# An antibody Fv against a KTSC domain-containing protein

A loop lysine is the most distinctive residue of this site on a KTSC domain-containing protein, flanked by an aspartate and a tyrosine and lying between a helix and a strand.

Target sequence: MNRQTVNSSNIVSIGYNPINRILEIEFKNGVYQYNGISSEIYEKLMNSPSKGKFFYSFIRDKYITKKIV

Starting Fv: VH: QVHLVQSGSELKKPGASVKVSCKASGYTIKDQDIKWVRQAPGQGLEWMGWIYEGDDLIAYAQGFTGRFVFSLDTSVDTAFLEISSLKTEDTGIYYCATSVSDYDEETGEYGHIRSVWGRGTLVTVSS VL: QSVLTQPPSASGTPGQSVNISCSGSSSNVGLDGVYWYQQLPGTAPKLLIYRDDERISGVPDRFSGSKSDTSASLAISGLRSEDEADYYCATDSLDELHKLFGGGTKLTVL

Residues are numbered sequentially along each chain. The structures and binding effects described here are all computed, and only experiments could confirm them.

The lysine, target K62, initially forms salt bridges with light-chain D32 and D92. The light chain also reaches target E40, K44 and F58, while the heavy chain covers K53, Y56, R60, D61 and T65.

## The light-chain loops around F58, K62 and K44

The first variant carries light-chain S93D in CDR-L3, where the serine grazes target F58. Predicted binding improves greatly, and this becomes the running best. The aspartate makes no steady target contact, but heavy-chain W50 gains contact with target S57 and light-chain L94 with I41. The benefit may be indirect, perhaps arising from the shape of the loop.

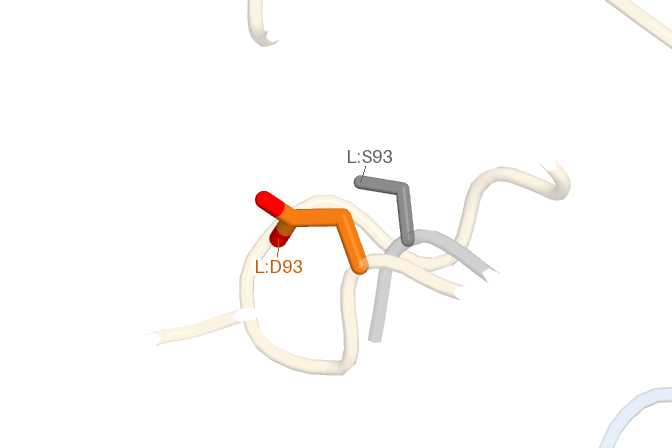
Light-chain S93D, with the old side chain gray and the new one orange; target residues, blue in these close-ups, are too distant to appear here. In every panel, a dashed line is a polar contact in that particular model; only those that persist from model to model count as bonds in the text.

The next variant combines heavy-chain V100Y with light-chain G33Y and D95S. Neither V100 nor G33 has a steady partner, whereas D95 forms a salt bridge with target K44. The calculation favors the combination, and all three edits are kept. Y33 lies against target K62 and Y63, and neighboring light-chain D32 gains a hydrogen bond to Y63. Y100 only brushes target D61, as S95 does K44. An aromatic ring where glycine offered no side chain is a plausible source of the gain, though the edits cannot be separated.

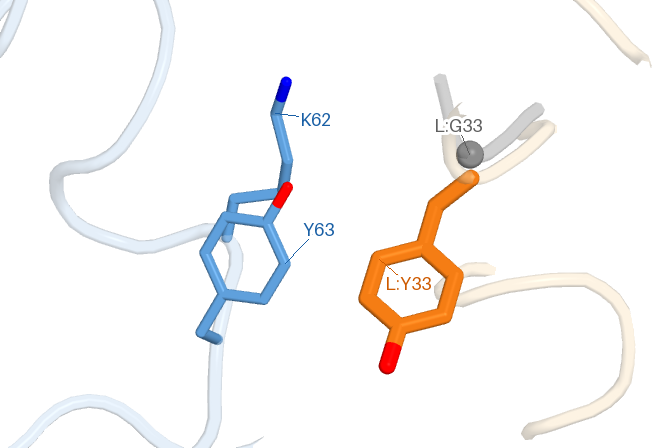
Light-chain G33Y beside target K62 and Y63.

Light-chain S95R then replaces the serine at the edge of target K44. Predicted binding is essentially unchanged, and serine stays. Arginine makes equally faint contact, suggesting that it can avoid the like charge.

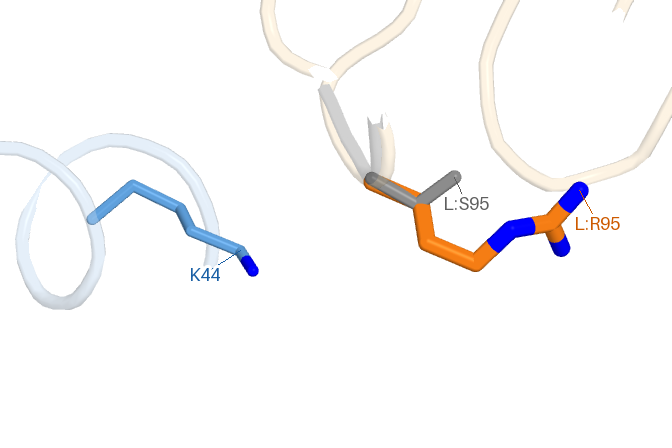
Light-chain S95R near target K44.

Heavy-chain D33E lengthens an acid that skims target Y56, while light-chain S33 is introduced by Y33S in place of the ring against K62 and Y63. By the model, this variant is far less likely to bind, and it is discarded. The glutamate just reaches Y56 and R60, the serine hardly meets K62, and heavy-chain S101 loses a hydrogen bond to D61. Uncovering K62 and Y63 probably costs something, although the glutamate may contribute.

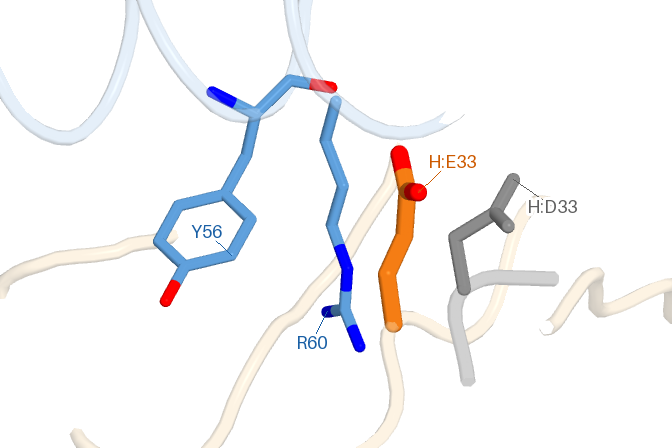
Heavy-chain D33E with target Y56 and R60.

## The D61–K62 loop and the interface margins

Heavy-chain S99, in slight contact with target D61, and light-chain R51, hydrogen-bonded to the K62 backbone, are edited together as S99A and R51L. Predicted binding falls sharply, so neither is retained. Alanine rests against D61 and leucine against Y63 and I64, but the R51 hydrogen bond goes, as does one from heavy-chain S101 to D61. The new nonpolar contacts seem a poor exchange for these polar ones.

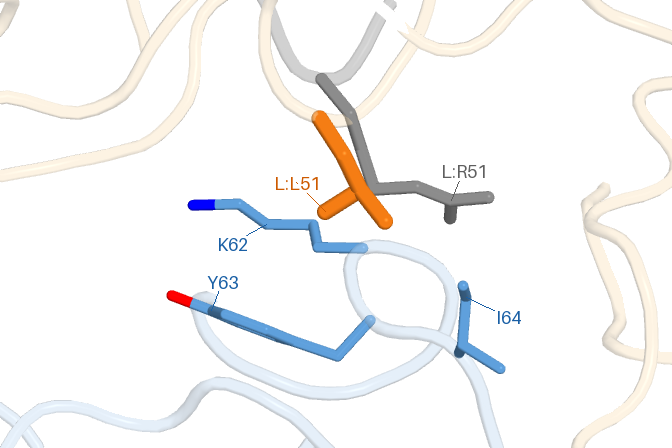
Light-chain R51L with target K62, Y63 and I64.

Heavy-chain S101T alters a serine that bonds to target D61 through both backbone and side chain. It comes with light-chain L31R, where the leucine leans on target E40. The calculation disfavors the pair, and the running best stands. Arginine gains a salt bridge to E40, but threonine keeps only the side-chain bond to D61. Its extra methyl group may disturb a close fit, though either edit could be responsible.

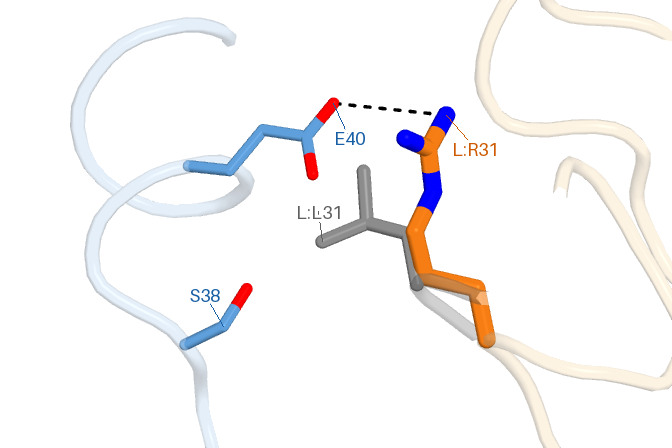
Light-chain L31R near target S38 and E40.

Heavy-chain G108D and light-chain H98A change two marginal positions: the glycine skirts target T65 and K66, and the histidine skirts F58. This variant is more likely to bind, by the model, and becomes the running best. D108 settles against K66, while A98 remains at the fringe of F58. An acid beside a lysine is chemically reasonable, but no salt bridge appears and the gain belongs to the pair.

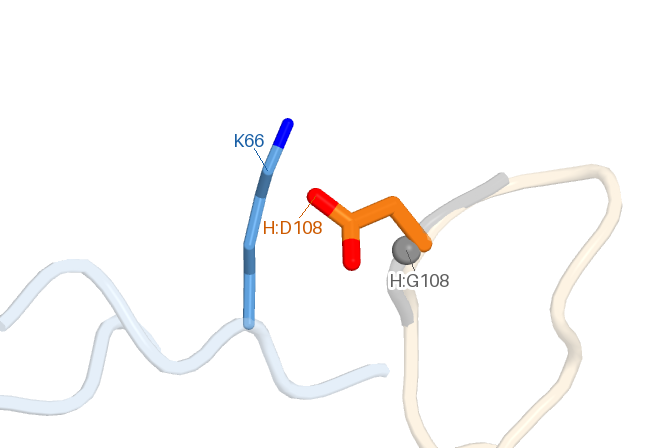
Heavy-chain G108D against target K66.

Heavy-chain D55A and H112N replace residues that have no steady target contact in the running best. Predicted binding is greatly reduced, and both edits are dropped. Alanine meets target N10 and Y56, asparagine finds no partner, and heavy-chain S101 loses its backbone bond to D61. The contacts hardly explain so large a loss; the original residues may support their loops.

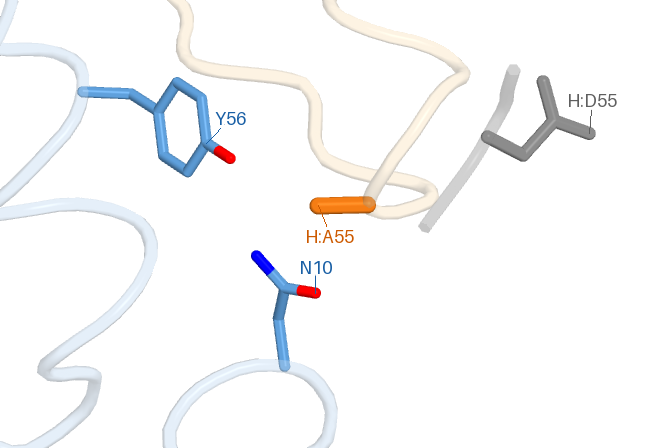
Heavy-chain D55A near target N10 and Y56, with the old binder laid onto the new pose.

Light-chain L31I swaps the leucine against target E40 for its isomer. The calculation is indifferent, and leucine remains. Isoleucine keeps the contact, so either aliphatic shape apparently fits.

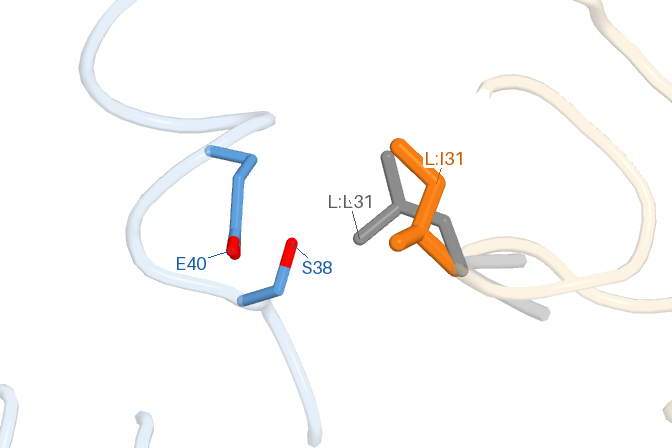
Light-chain L31I near target S38 and E40.

Heavy-chain S101D replaces the serine that is doubly bonded to target D61. Predicted binding is reduced, and the edit is rejected. Both hydrogen bonds vanish, leaving only glancing contact, probably because two carboxylates repel. Together with the threonine variant, this suggests a position suited to a small hydrogen-bond donor.

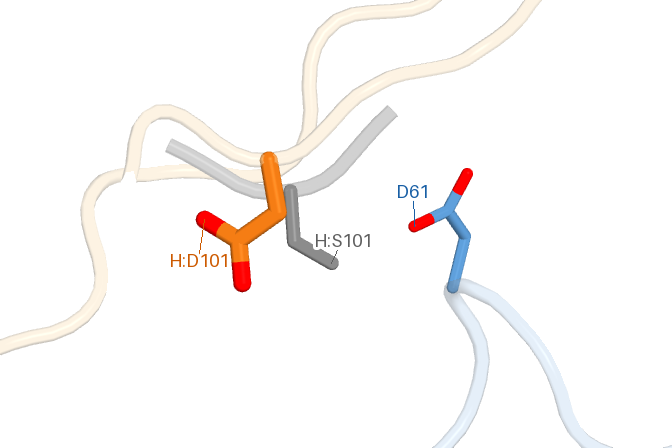
Heavy-chain S101D beside target D61.

Light-chain D92L edits the aspartate that touches target F58 and pairs with K62. The calculation strongly disfavors it, so aspartate stays. Leucine still meets F58, but the salt bridge is gone, and light-chain D32 and Y33 no longer press against K62. D92 appears both to balance the lysine's charge and to hold it among these neighbors.

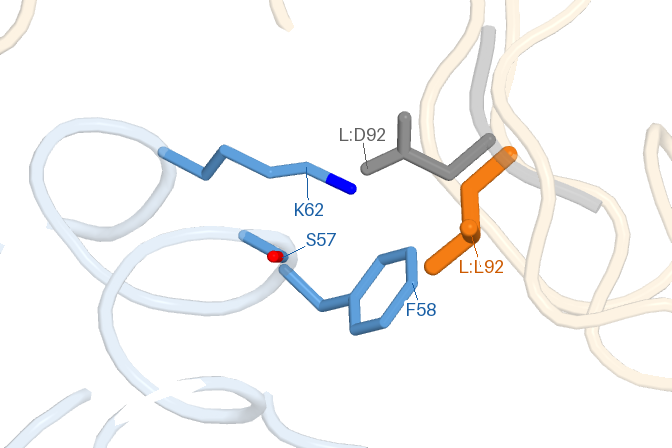
Light-chain D92L with target S57, F58 and K62.

## The heavy chain facing Y56, R60 and D61

Heavy-chain Q32R replaces a CDR-H1 glutamine that lightly touches target R60 and D61. Predicted binding holds level, and the running best is unchanged. The arginine lies near the like charge of R60 without evident penalty, perhaps because solvent screens the pair.

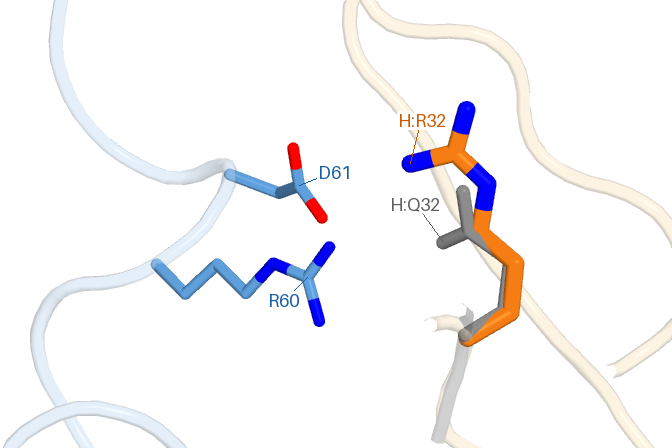
Heavy-chain Q32R near target R60 and D61.

The same glutamine is edited in heavy-chain Q32Y, together with K30S at a position with no steady contact. The variant is about as likely to bind, by the model, and is not adopted. Neither new residue engages the target, consistent with both side chains being peripheral.

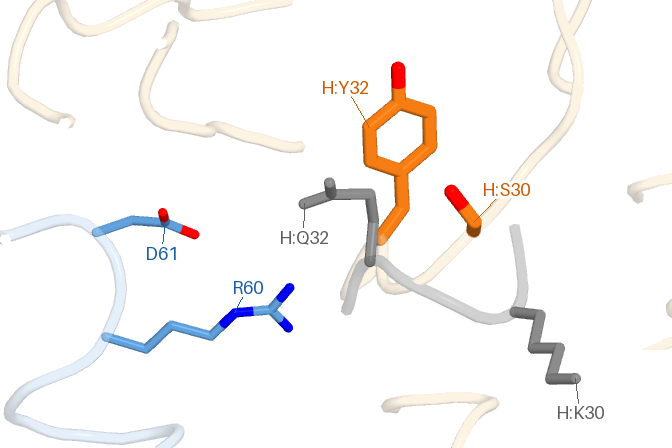
Heavy-chain Q32Y and K30S, with target R60 and D61.

Heavy-chain D33K reverses the charge at the rim of target Y56, and light-chain I56P changes a residue without a target partner. The calculation shows no clear preference, so neither is carried forward. Lysine hydrogen-bonds to the Y56 backbone, and proline makes no steady contact. This tolerance hints that the earlier loss with heavy-chain D33E owed more to its companion, light-chain Y33S.

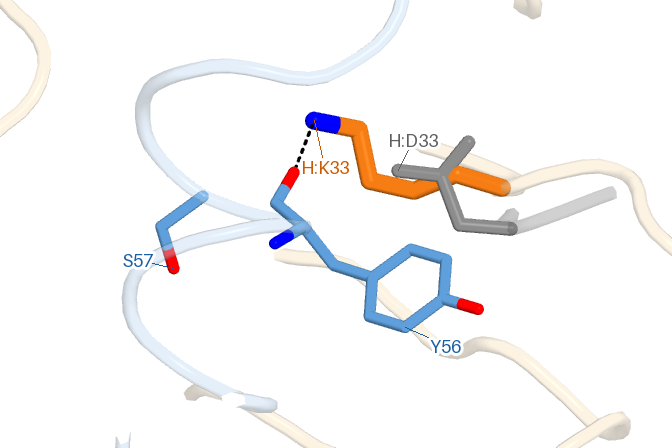
Heavy-chain D33K near target Y56 and S57.

Heavy-chain S99D puts an acid where serine grazes target D61. Predicted binding is about the same, and serine is retained. The contact stays faint, which may explain why a charge disfavored at heavy-chain position 101 is tolerated here.

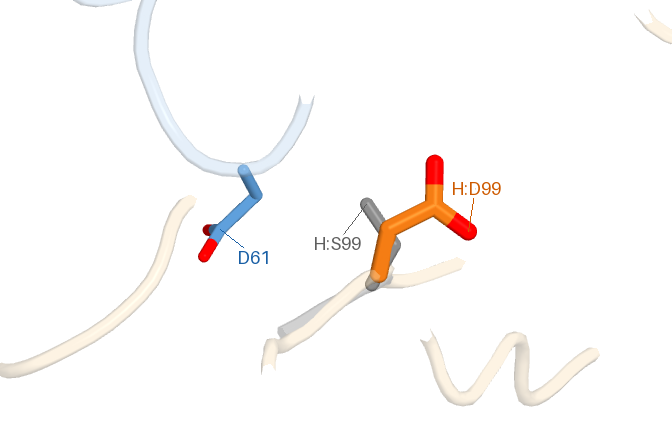
Heavy-chain S99D near target D61.

## The T65 strand and the K53–F58 helix

Heavy-chain Y110P accompanies light-chain L31F and L97F. Y110 lies on target T65 and shares a backbone hydrogen bond with it, L31 touches E40, and L97 rests on F54 and F58. This variant is much less likely to bind, by the model, and is set aside. The pose shifts: P110 meets target I64, F31 moves to I41, K44 and F58, and F97 adds K53 to its contacts. Heavy-chain W50 loses its hold on S57. Proline has no amide hydrogen for strand pairing, and the larger rings may displace the binder, but no single cause is isolated.

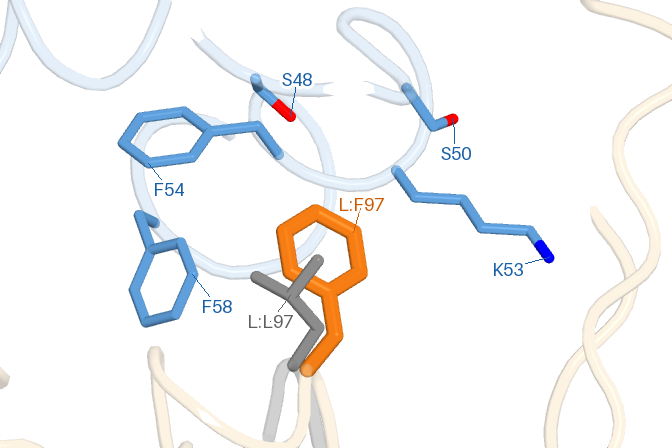
Light-chain L97F near target K53, F54 and F58, with the old binder laid onto the new pose.

Heavy-chain D56L replaces a CDR-H2 aspartate in fleeting contact with target K53. Predicted binding is unchanged, and aspartate stays. Leucine has no steady partner, so the original contact probably matters little.

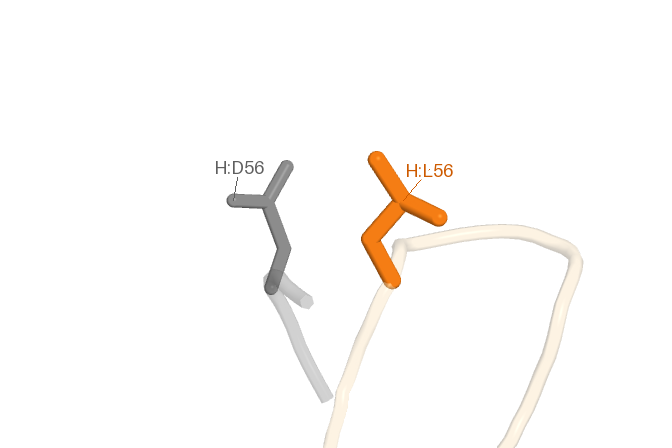
Heavy-chain D56L, with no target residue near enough to be drawn.

## The interface as a whole

The best design overall carries heavy-chain V100Y and G108D with light-chain G33Y, S93D, D95S and H98A. Its predicted binding is greatly improved over the start, and its interface is modelled with confidence.

Final Fv: VH: QVHLVQSGSELKKPGASVKVSCKASGYTIKDQDIKWVRQAPGQGLEWMGWIYEGDDLIAYAQGFTGRFVFSLDTSVDTAFLEISSLKTEDTGIYYCATSYSDYDEETDEYGHIRSVWGRGTLVTVSS VL: QSVLTQPPSASGTPGQSVNISCSGSSSNVGLDYVYWYQQLPGTAPKLLIYRDDERISGVPDRFSGSKSDTSASLAISGLRSEDEADYYCATDDLSELAKLFGGGTKLTVL

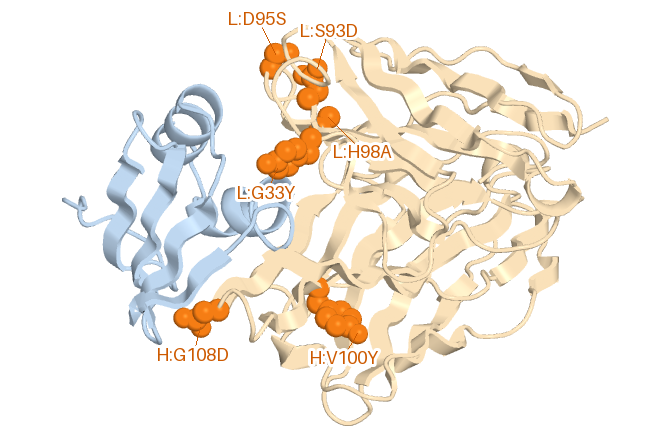
The final complex, with the target pale blue, the binder pale orange and side chains that differ from the start as orange spheres.

The predictions favor surrounding target K62 with acids at light-chain 32 and 92, a tyrosine at light-chain 33, and light-chain R51 bonded to its backbone. Target D61 is best met by serine at heavy-chain 101. Light-chain D93 is favored despite making no steady contact, and heavy-chain D108 beside K66 is supported only jointly with light-chain A98.

In the model, heavy-chain W50, Y52 and L57 cover target Y56, light-chain L97 covers F54 and F58, and heavy-chain Y110 pairs with the T65 backbone. Light-chain 31 accepts leucine or isoleucine, while light-chain 95 and heavy-chain 30, 32 and 56 tolerate the changes tried.

The clearest things to avoid are an acid at heavy-chain 101 and a hydrophobic replacement for light-chain D92. Combined edits also caution against removing light-chain Y33 or R51, changing heavy-chain D55 and H112 together, or pairing proline at heavy-chain 110 with bulkier residues at light-chain 31 and 97.